# Mutating a helical minibinder against a RimI-like acetylase

The binder covered a mostly helical surface of its target, a ribosomal protein S18 acetylase RimI-like enzyme from Pseudomonadota. Two helical stretches near the start of the target chain and their neighbouring loops formed the site, which mixed hydrophobic and charged side chains. All structures and binding effects described here were predicted by computation, not measured.

Target sequence: MSDISISAMRPSETVRFGEIWIPWLRDSMGRAPEQEDLRIMASPLTYYREQGGEVFVARLKNEVVGVVAVKSIGGGNYEFAKLVVHEVARGLGIGRLLVQRCLIFVSECAGKALYLQSFYALDTAIQLYKRMGFVQVDAPDGMHVLARTEIVMKAQRNTSSAMNFSKYSSE

Starting sequence of the 72-residue minibinder: NKESEKEKRIMEMYSEFFDEQYEKAKKKKGKDPKNRELLKLLEKYEKQKEKGMTVEELLKFAAPFFDILEQQ

The predicted pose of the binder on its target:
């Protein structure tokens, strides 16, 4: 359906953020929530905005069905994490739209690049990132590399100072 | 009733965490002004939980708790 919207999370959507992210962490990643996860879930907007970032959500008919967070890691570099699309909304390209919104955010902030860190068991996500133009790189200064990380990827901000909206809007 | 189950999971995770924090704070007692503040919040949380607490109310309580917990 064409009723998908992507925009900044509202404070009223904090519970819904947790409802999407925490079960994915437990059921798909096989790990229990830690203290930092509980802190993030309690106030995700404050957590990310204090780090020069933002939380974006995808809404389908006004219901939040996807989330992503982005933060500054210094030197004009940004990192996104917490990319989850609810299973009822998979196959609609929402993951791509959320990552694209993070790229737009980096451009809006006059940033240089957007990074992610992942591991090879998440092959479907890694293939999406490759199709979007992310390439494997060494972790940049300022990124806190997690113990389970096997791959770091980077996309450069478009040199025209804005995202190429023709790819995004022409589809 | 998937939404009720998700909310129950969130409540349970926070309850387990706050119970652990309460035990830690009681062991430290009044040696640390930060710990005294955490104890006050945890006592307030316990009273509110007895009256009934939504997940939204829980998260609003949790945010300032973490702000204090992570101060230097």
């Amino acid at each position: 359906m064409s009723d998908i919207s992507i925009s900044a999370m509202r404070p009223s959507e904090t519970v819904r953020f947790g409802e999407i992210w925490i079960p994915w962490l437990r059921d798909s990643m096989g790990r229990a929530p830690e203290q930092e996860d509980l802190r993030i879930m309690a106030s995700p907007l404050t957590y990310y905005r204090e780090q020069g970032g933002e939380v974006f959500v995808a809404r389908l008919k006004n219901e939040v069905v996807g989330v992503v967070a982005v933060k500054s890691i210094g030197g004009g570099n940004y990192e996104f994490a917490k990319l989850v699309v609810h299973e009822v909304a998979r196959g609609l390209g929402i993951g791509r739209l959320l990552v694209q919104r993070c790229l737009i955010f980096v451009s809006e902030c006059a940033g240089k690049a957007l990074y992610l860190q992942s591991f090879y068991a998440l092959d479907t996500a890694i293939q999406l990132y490759k199709r979007m133009g992310f390439v494997q790189v060494d972790a940049p200064d300022g990124m806190h590399v997690l113990a389970r990380t096997e791959i770091v990827m980077k996309a450069q901000r478009n040199t025209s100072s804005a995202m190429n909206f023709s790819k995004y809007s022409s589809e | 009733n998937k939404e009720s189950e998700k909310e129950k999971r969130i409540m349970e995770m926070y309850s387990e965490f706050f119970d652990e924090q309460y035990e830690k704070a009681k062991k430290k007692k009044g040696k640390d002004p930060k710990n005294r503040e955490l104890l006050k919040l945890l006592e307030k949380y316990e009273k509110q939980k007895e009256k009934g607490m939504t997940v939204e109310e829980l998260l609003k309580f949790a945010a300032p708790f973490f702000d204090i917990l992570e101060q230097q």

The binder approached with its first and third helices. From helix 1, I10, M13, Y14 and F17 lay across a patch that included target I22, P33, L38 and M41, while binder E3, K6 and E7 sat near target R16 and E19. Helix 3 ran from V55, against target V15, to E70, against target R39. Each candidate carried one mutation and was compared with the parent sequence, meaning the best design up to that point.

## E3→R

Binder E3, at the beginning of helix 1, formed a salt bridge with target R16 but also lay near the like charge of target E19. Reversing its charge with arginine left predicted affinity about the same. R3 paired with E19 instead, and binder L59 lost contact with target T14. One salt bridge had apparently been traded for another of similar worth, and the parent sequence kept E3.

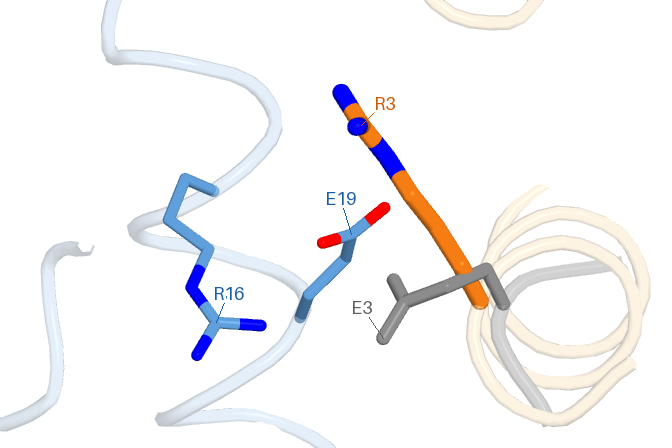
E3→R beside target R16 and E19, with the old side chain in gray, the new one in orange and target residues in blue. The close-ups each come from a single predicted structure, whose polar contacts are dashed; the description keeps to bonds found in a majority of the models.

## R9→E

In helix 1, R9 only grazed target P23 and R26. Its mutation to glutamate was predicted to improve binding. E9 formed a salt bridge with R26 and rested against target I22, so the gain probably came from giving a target arginine an oppositely charged partner. This candidate became the parent sequence.

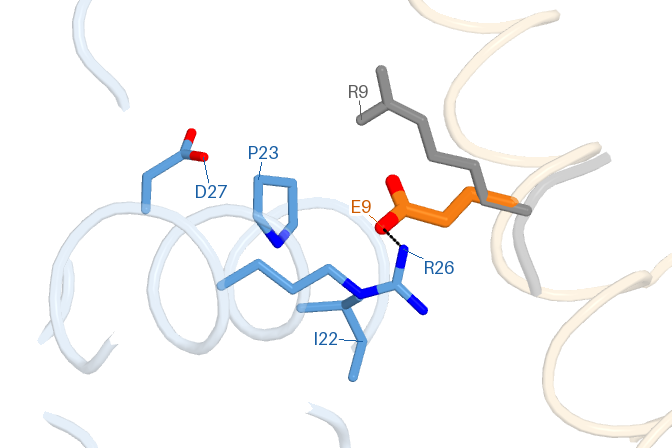
R9→E with target I22, P23, R26 and D27.

## F66→V

The ring of binder F66, in helix 3, lay against target L38 and R39. With valine there, predicted affinity fell sharply, and the binder could no longer be placed reliably on the target. Valine is also hydrophobic, but it presumably lacked the reach to cover that surface, and its branched shape suits a helix less well. F66 stayed.

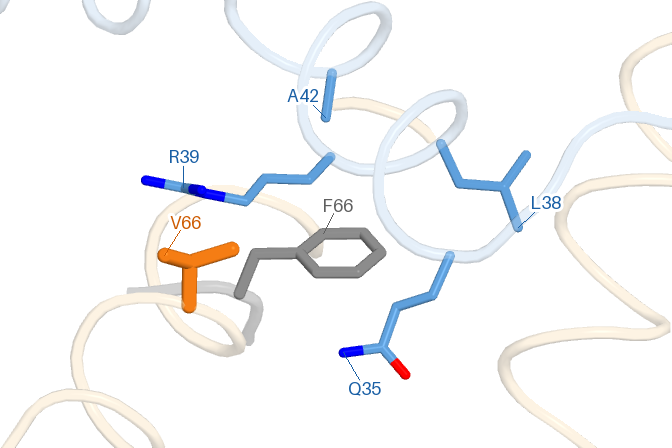
F66→V laid onto the parent's pose, with target Q35, L38, R39 and A42.

## V55→F

Binder V55, also in helix 3, made a hydrophobic contact with target V15. Enlarging it to phenylalanine was predicted to impair binding severely. No dependable model of the complex emerged, so crowding by the larger ring is only a plausible explanation. The mutation was dropped.

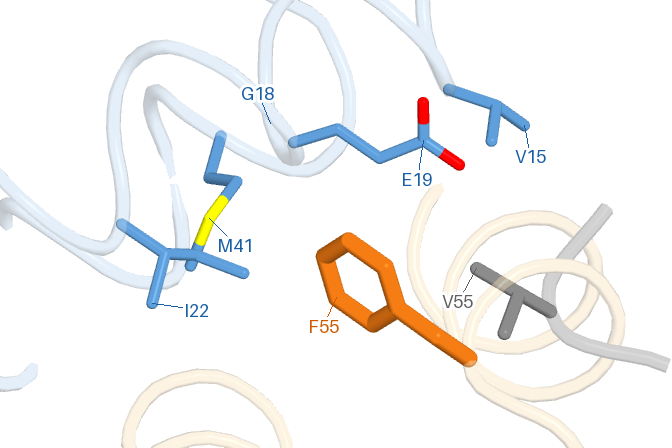
V55→F among target V15, G18, E19, I22 and M41.

## V55→D

This candidate replaced the same valine, facing target V15, with aspartate. Predicted affinity fell steeply, and the binding geometry was again uncertain. Aspartate is close to valine in size, so the likely cost was putting a charge against a nonpolar side chain. Together, the two mutations suggested a need for something both compact and hydrophobic, and V55 was retained.

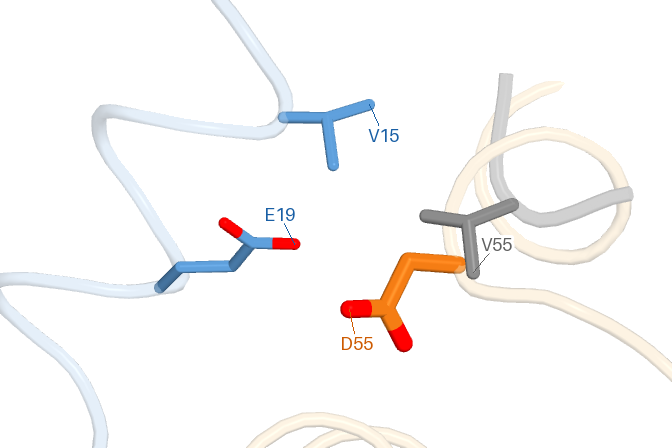
V55→D near target V15 and E19.

## L69→S

Near the end of helix 3, L69 made only glancing contact with target Q35. Serine in its place lowered predicted affinity. S69 had no persistent contact with the target, but losing so faint an interaction hardly explains the result. Leucine may also have supported the binder's own helix, and it remained in the parent sequence.

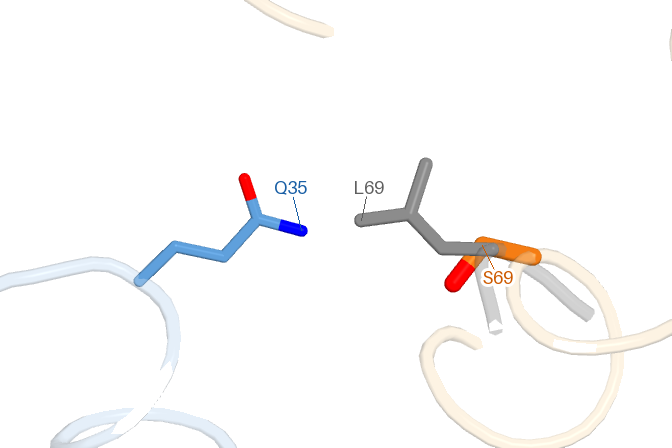
L69→S beside target Q35.

## E70→S

The adjacent binder residue, E70, lay along target R39. Shortening it to serine was predicted to impair binding. S70 scarcely reached R39, and across the interface binder K6 lost its hydrogen bond to target H86. Removing both reach and negative charge beside an arginine probably contributed to the decline. The mutation was not kept.

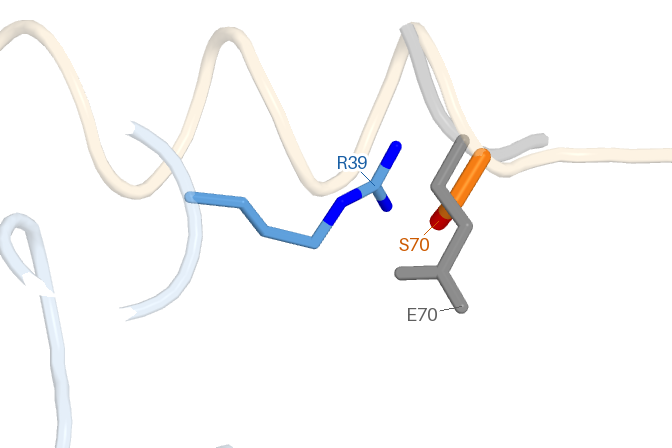
E70→S beside target R39.

## Y14→V

Binder Y14, in helix 1, hydrogen-bonded to the backbone of target L38 and A42 while nestling against L38 and M41. Its mutation to valine brought a large fall in predicted affinity. The candidate had no trustworthy bound arrangement to inspect, but valine has neither the ring nor the hydroxyl, so it probably gave up packing and hydrogen bonding together. Y14 stayed.

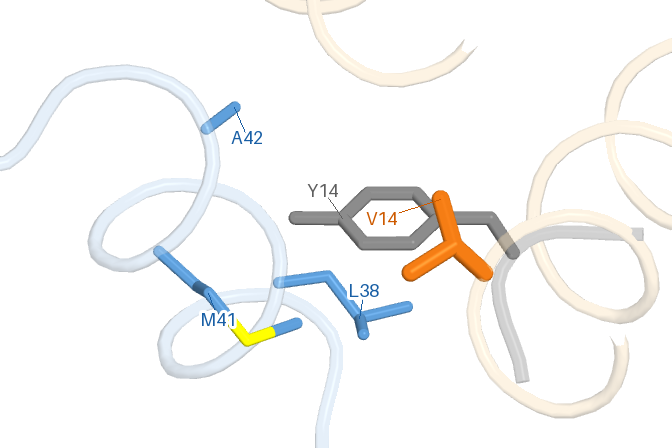
Y14→V laid onto the parent's pose, with target L38, M41 and A42.

## E7→M

E7 in helix 1 sat close to another acid, target E19, and methionine removed that pairing of like charges. Predicted affinity fell. M7 merely brushed E19, while binder E9 lost its packing against target I22 and binder I10 lost contact with target G18. Any relief from repulsion seems to have been outweighed, perhaps by poorer seating of the helix. The parent sequence kept E7.

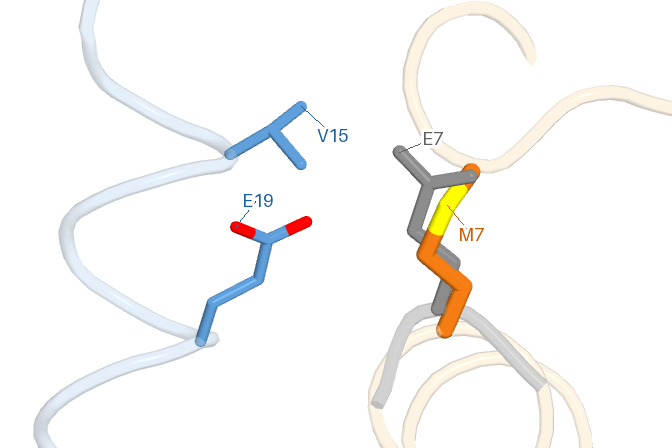
E7→M near target V15 and E19.

## E3→D

In the current parent, binder E3 lay near target E19 without its earlier salt bridge to target R16. The shorter aspartate made no appreciable difference to predicted binding. D3 remained near E19, and binder K2 gained a salt bridge to target E87. As with arginine, the result suggested a tolerant position, and the mutation was not adopted.

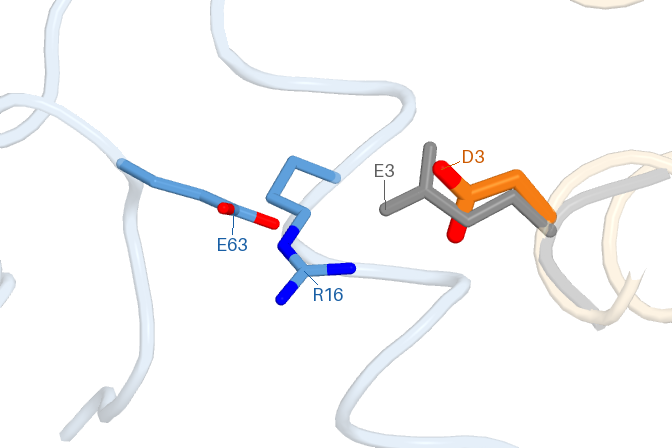
E3→D with target R16 and E63.

## M13→R

Binder M13 reached from helix 1 to target I22 and P33. Putting arginine there was predicted to impair binding. R13 held on to P33 but lost I22, which binder I10 now contacted. A charged side chain was probably a poor match for this nonpolar patch, and the candidate was set aside.

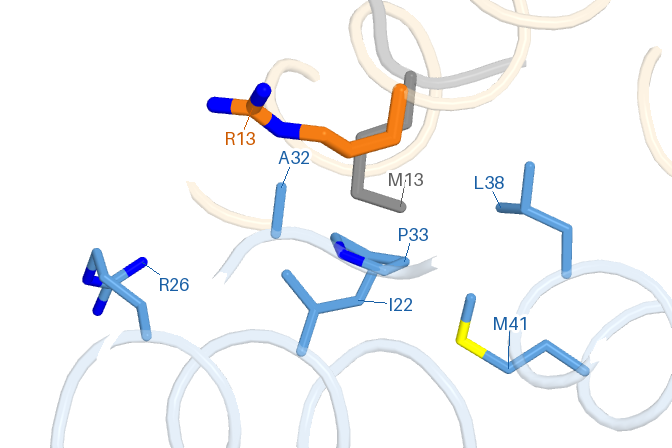
M13→R with target residues including I22, R26, A32 and P33.

## M13→Y

Tyrosine next replaced the same methionine against target I22 and P33. Predicted affinity rose. Y13 preserved those contacts and added target A32, suggesting that its flat ring covered the patch more fully than the flexible methionine had. The candidate, carrying both E9 and Y13, became the parent sequence.

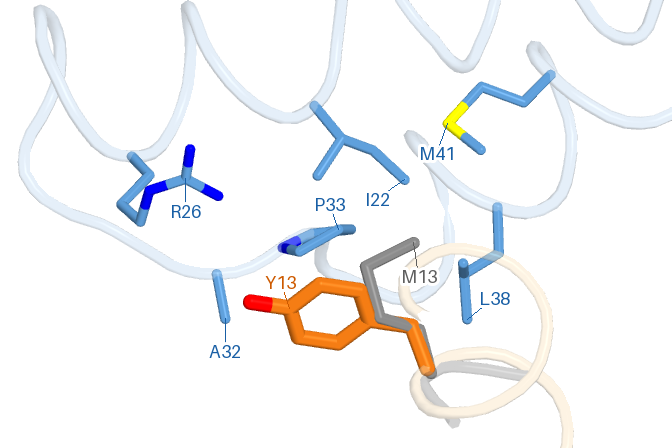
M13→Y with target residues including I22, A32, P33 and L38.

## L69→Y

Binder L69, still only skimming target Q35, was mutated to tyrosine. The result was a fall in predicted affinity, even though Y69 lay against Q35 and hydrogen-bonded to it. The contacts did not explain this outcome, although an exposed hydrogen bond often earns little because it replaces bonds to water. L69 was retained.

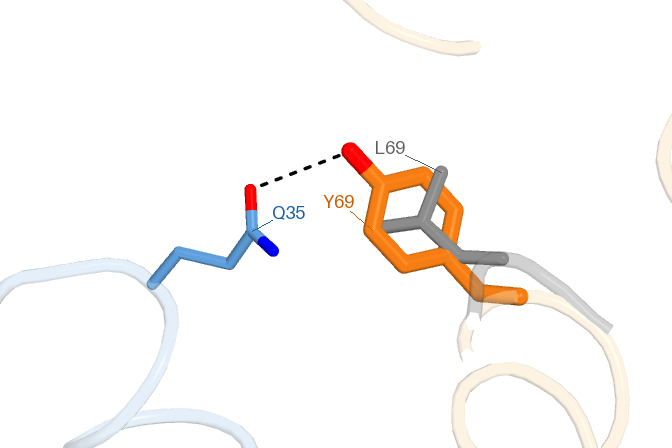
L69→Y beside target Q35.

## Y13→W

Binder Y13 covered target I22, A32 and P33, and this candidate exchanged it for the larger tryptophan. The mutation was predicted to impair binding. W13 touched I22 and P33 but missed A32, the contact that tyrosine had added. Shape therefore seemed to matter more here than sheer aromatic area, and Y13 stayed.

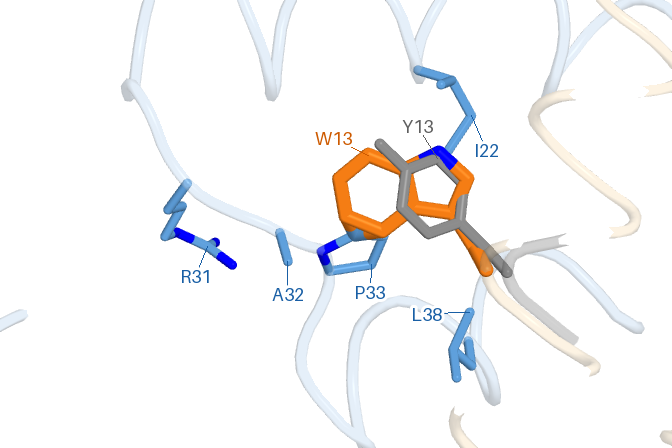
Y13→W among target I22, R31, A32, P33 and L38.

## E7→M alongside Y13

Methionine again replaced binder E7 beside target E19, this time in the parent carrying Y13. Predicted affinity fell here too. M7 made only faint contact with target V15 and E19, and the earlier losses at neighbouring positions did not recur, so they cannot account for both results. Glutamate may have helped the binder's own helix, but the interface offered no clear explanation. E7 remained.

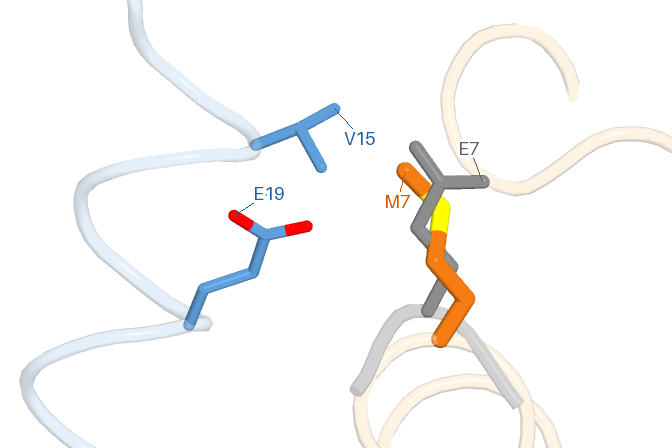
E7→M shown with target V15 and E19.

## K6→V

Binder K6, in helix 1, leaned on target E19 and hydrogen-bonded to target H86, but its positive charge lay close to target R16. With valine at this position, predicted affinity rose. V6 sat against E19 and target P23, and binder E7 now also settled against E19. Less repulsion and added packing probably outweighed the lost hydrogen bond. V6 joined E9 and Y13 in the parent sequence.

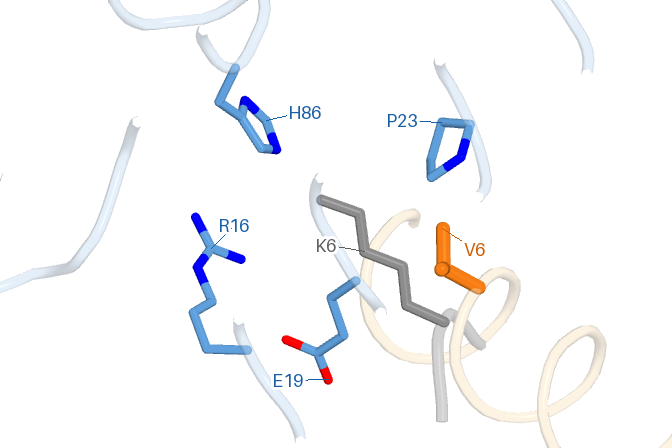
K6→V among target R16, E19, P23 and H86.

## E70→D

In this parent, binder E70 lay along target R39, hydrogen-bonded to target Q35 and sat near the like charge of target E36. Shortening it to aspartate left predicted affinity essentially unchanged. D70 stayed against R39 and formed a salt bridge with it, while losing both the bond to Q35 and the proximity to E36. These changes may have balanced out. Given the result with serine, an acid seemed more important here than its exact length. The parent sequence kept E70.

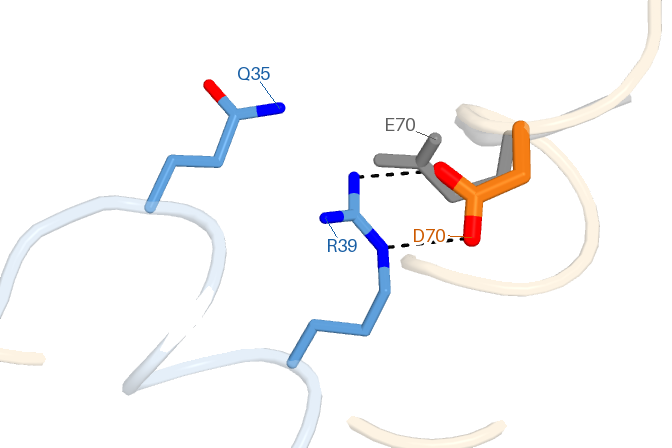
E70→D beside target Q35 and R39.

## K6→V, R9→E and M13→Y together

The best design carried K6→V, R9→E and M13→Y, all in helix 1. Its predicted binding was far better than that of the starting design, and its interface was modelled with confidence.

Final sequence: NKESEVEKEIMEYYSEFFDEQYEKAKKKKGKDPKNRELLKLLEKYEKQKEKGMTVEELLKFAAPFFDILEQQ

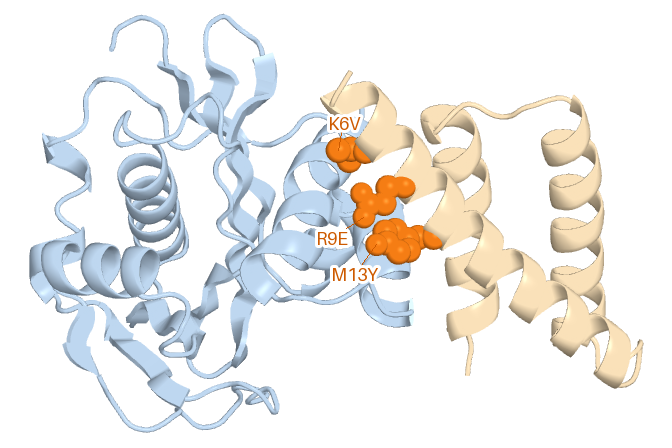
The whole final complex, with the target in pale blue, the binder in pale orange and the side chains changed by K6→V, R9→E and M13→Y as orange spheres.

## What the predictions favor on this surface

Among the positions tested, the modelled interface depended most on binder Y14, V55 and F66. The predictions favored tyrosine at 14, to cover target L38 and M41 and reach the nearby backbone, a compact hydrophobic residue at 55 against target V15, and a large hydrophobic ring at 66 over target L38 and R39. Binder I10, F17 and L59 also made contact but were never mutated.

The predicted gains came from matching helix 1 to its surroundings: a small nonpolar residue at 6 beside target P23, an acid at 9 opposite target R26, and tyrosine at 13 across target I22, A32 and P33. Either acid served at binder position 70 beside target R39, and position 3 tolerated either charge. Binder E7 and L69 were preferred to their replacements for reasons the contacts left unclear, so neither removing a like-charge pair nor adding a hydrogen bond guaranteed a gain.

The predictions argued against shrinking the aromatics at binder positions 14 and 66, adding bulk or negative charge at 55, placing arginine or tryptophan at 13, and trading the acid at 70 for a small neutral side chain.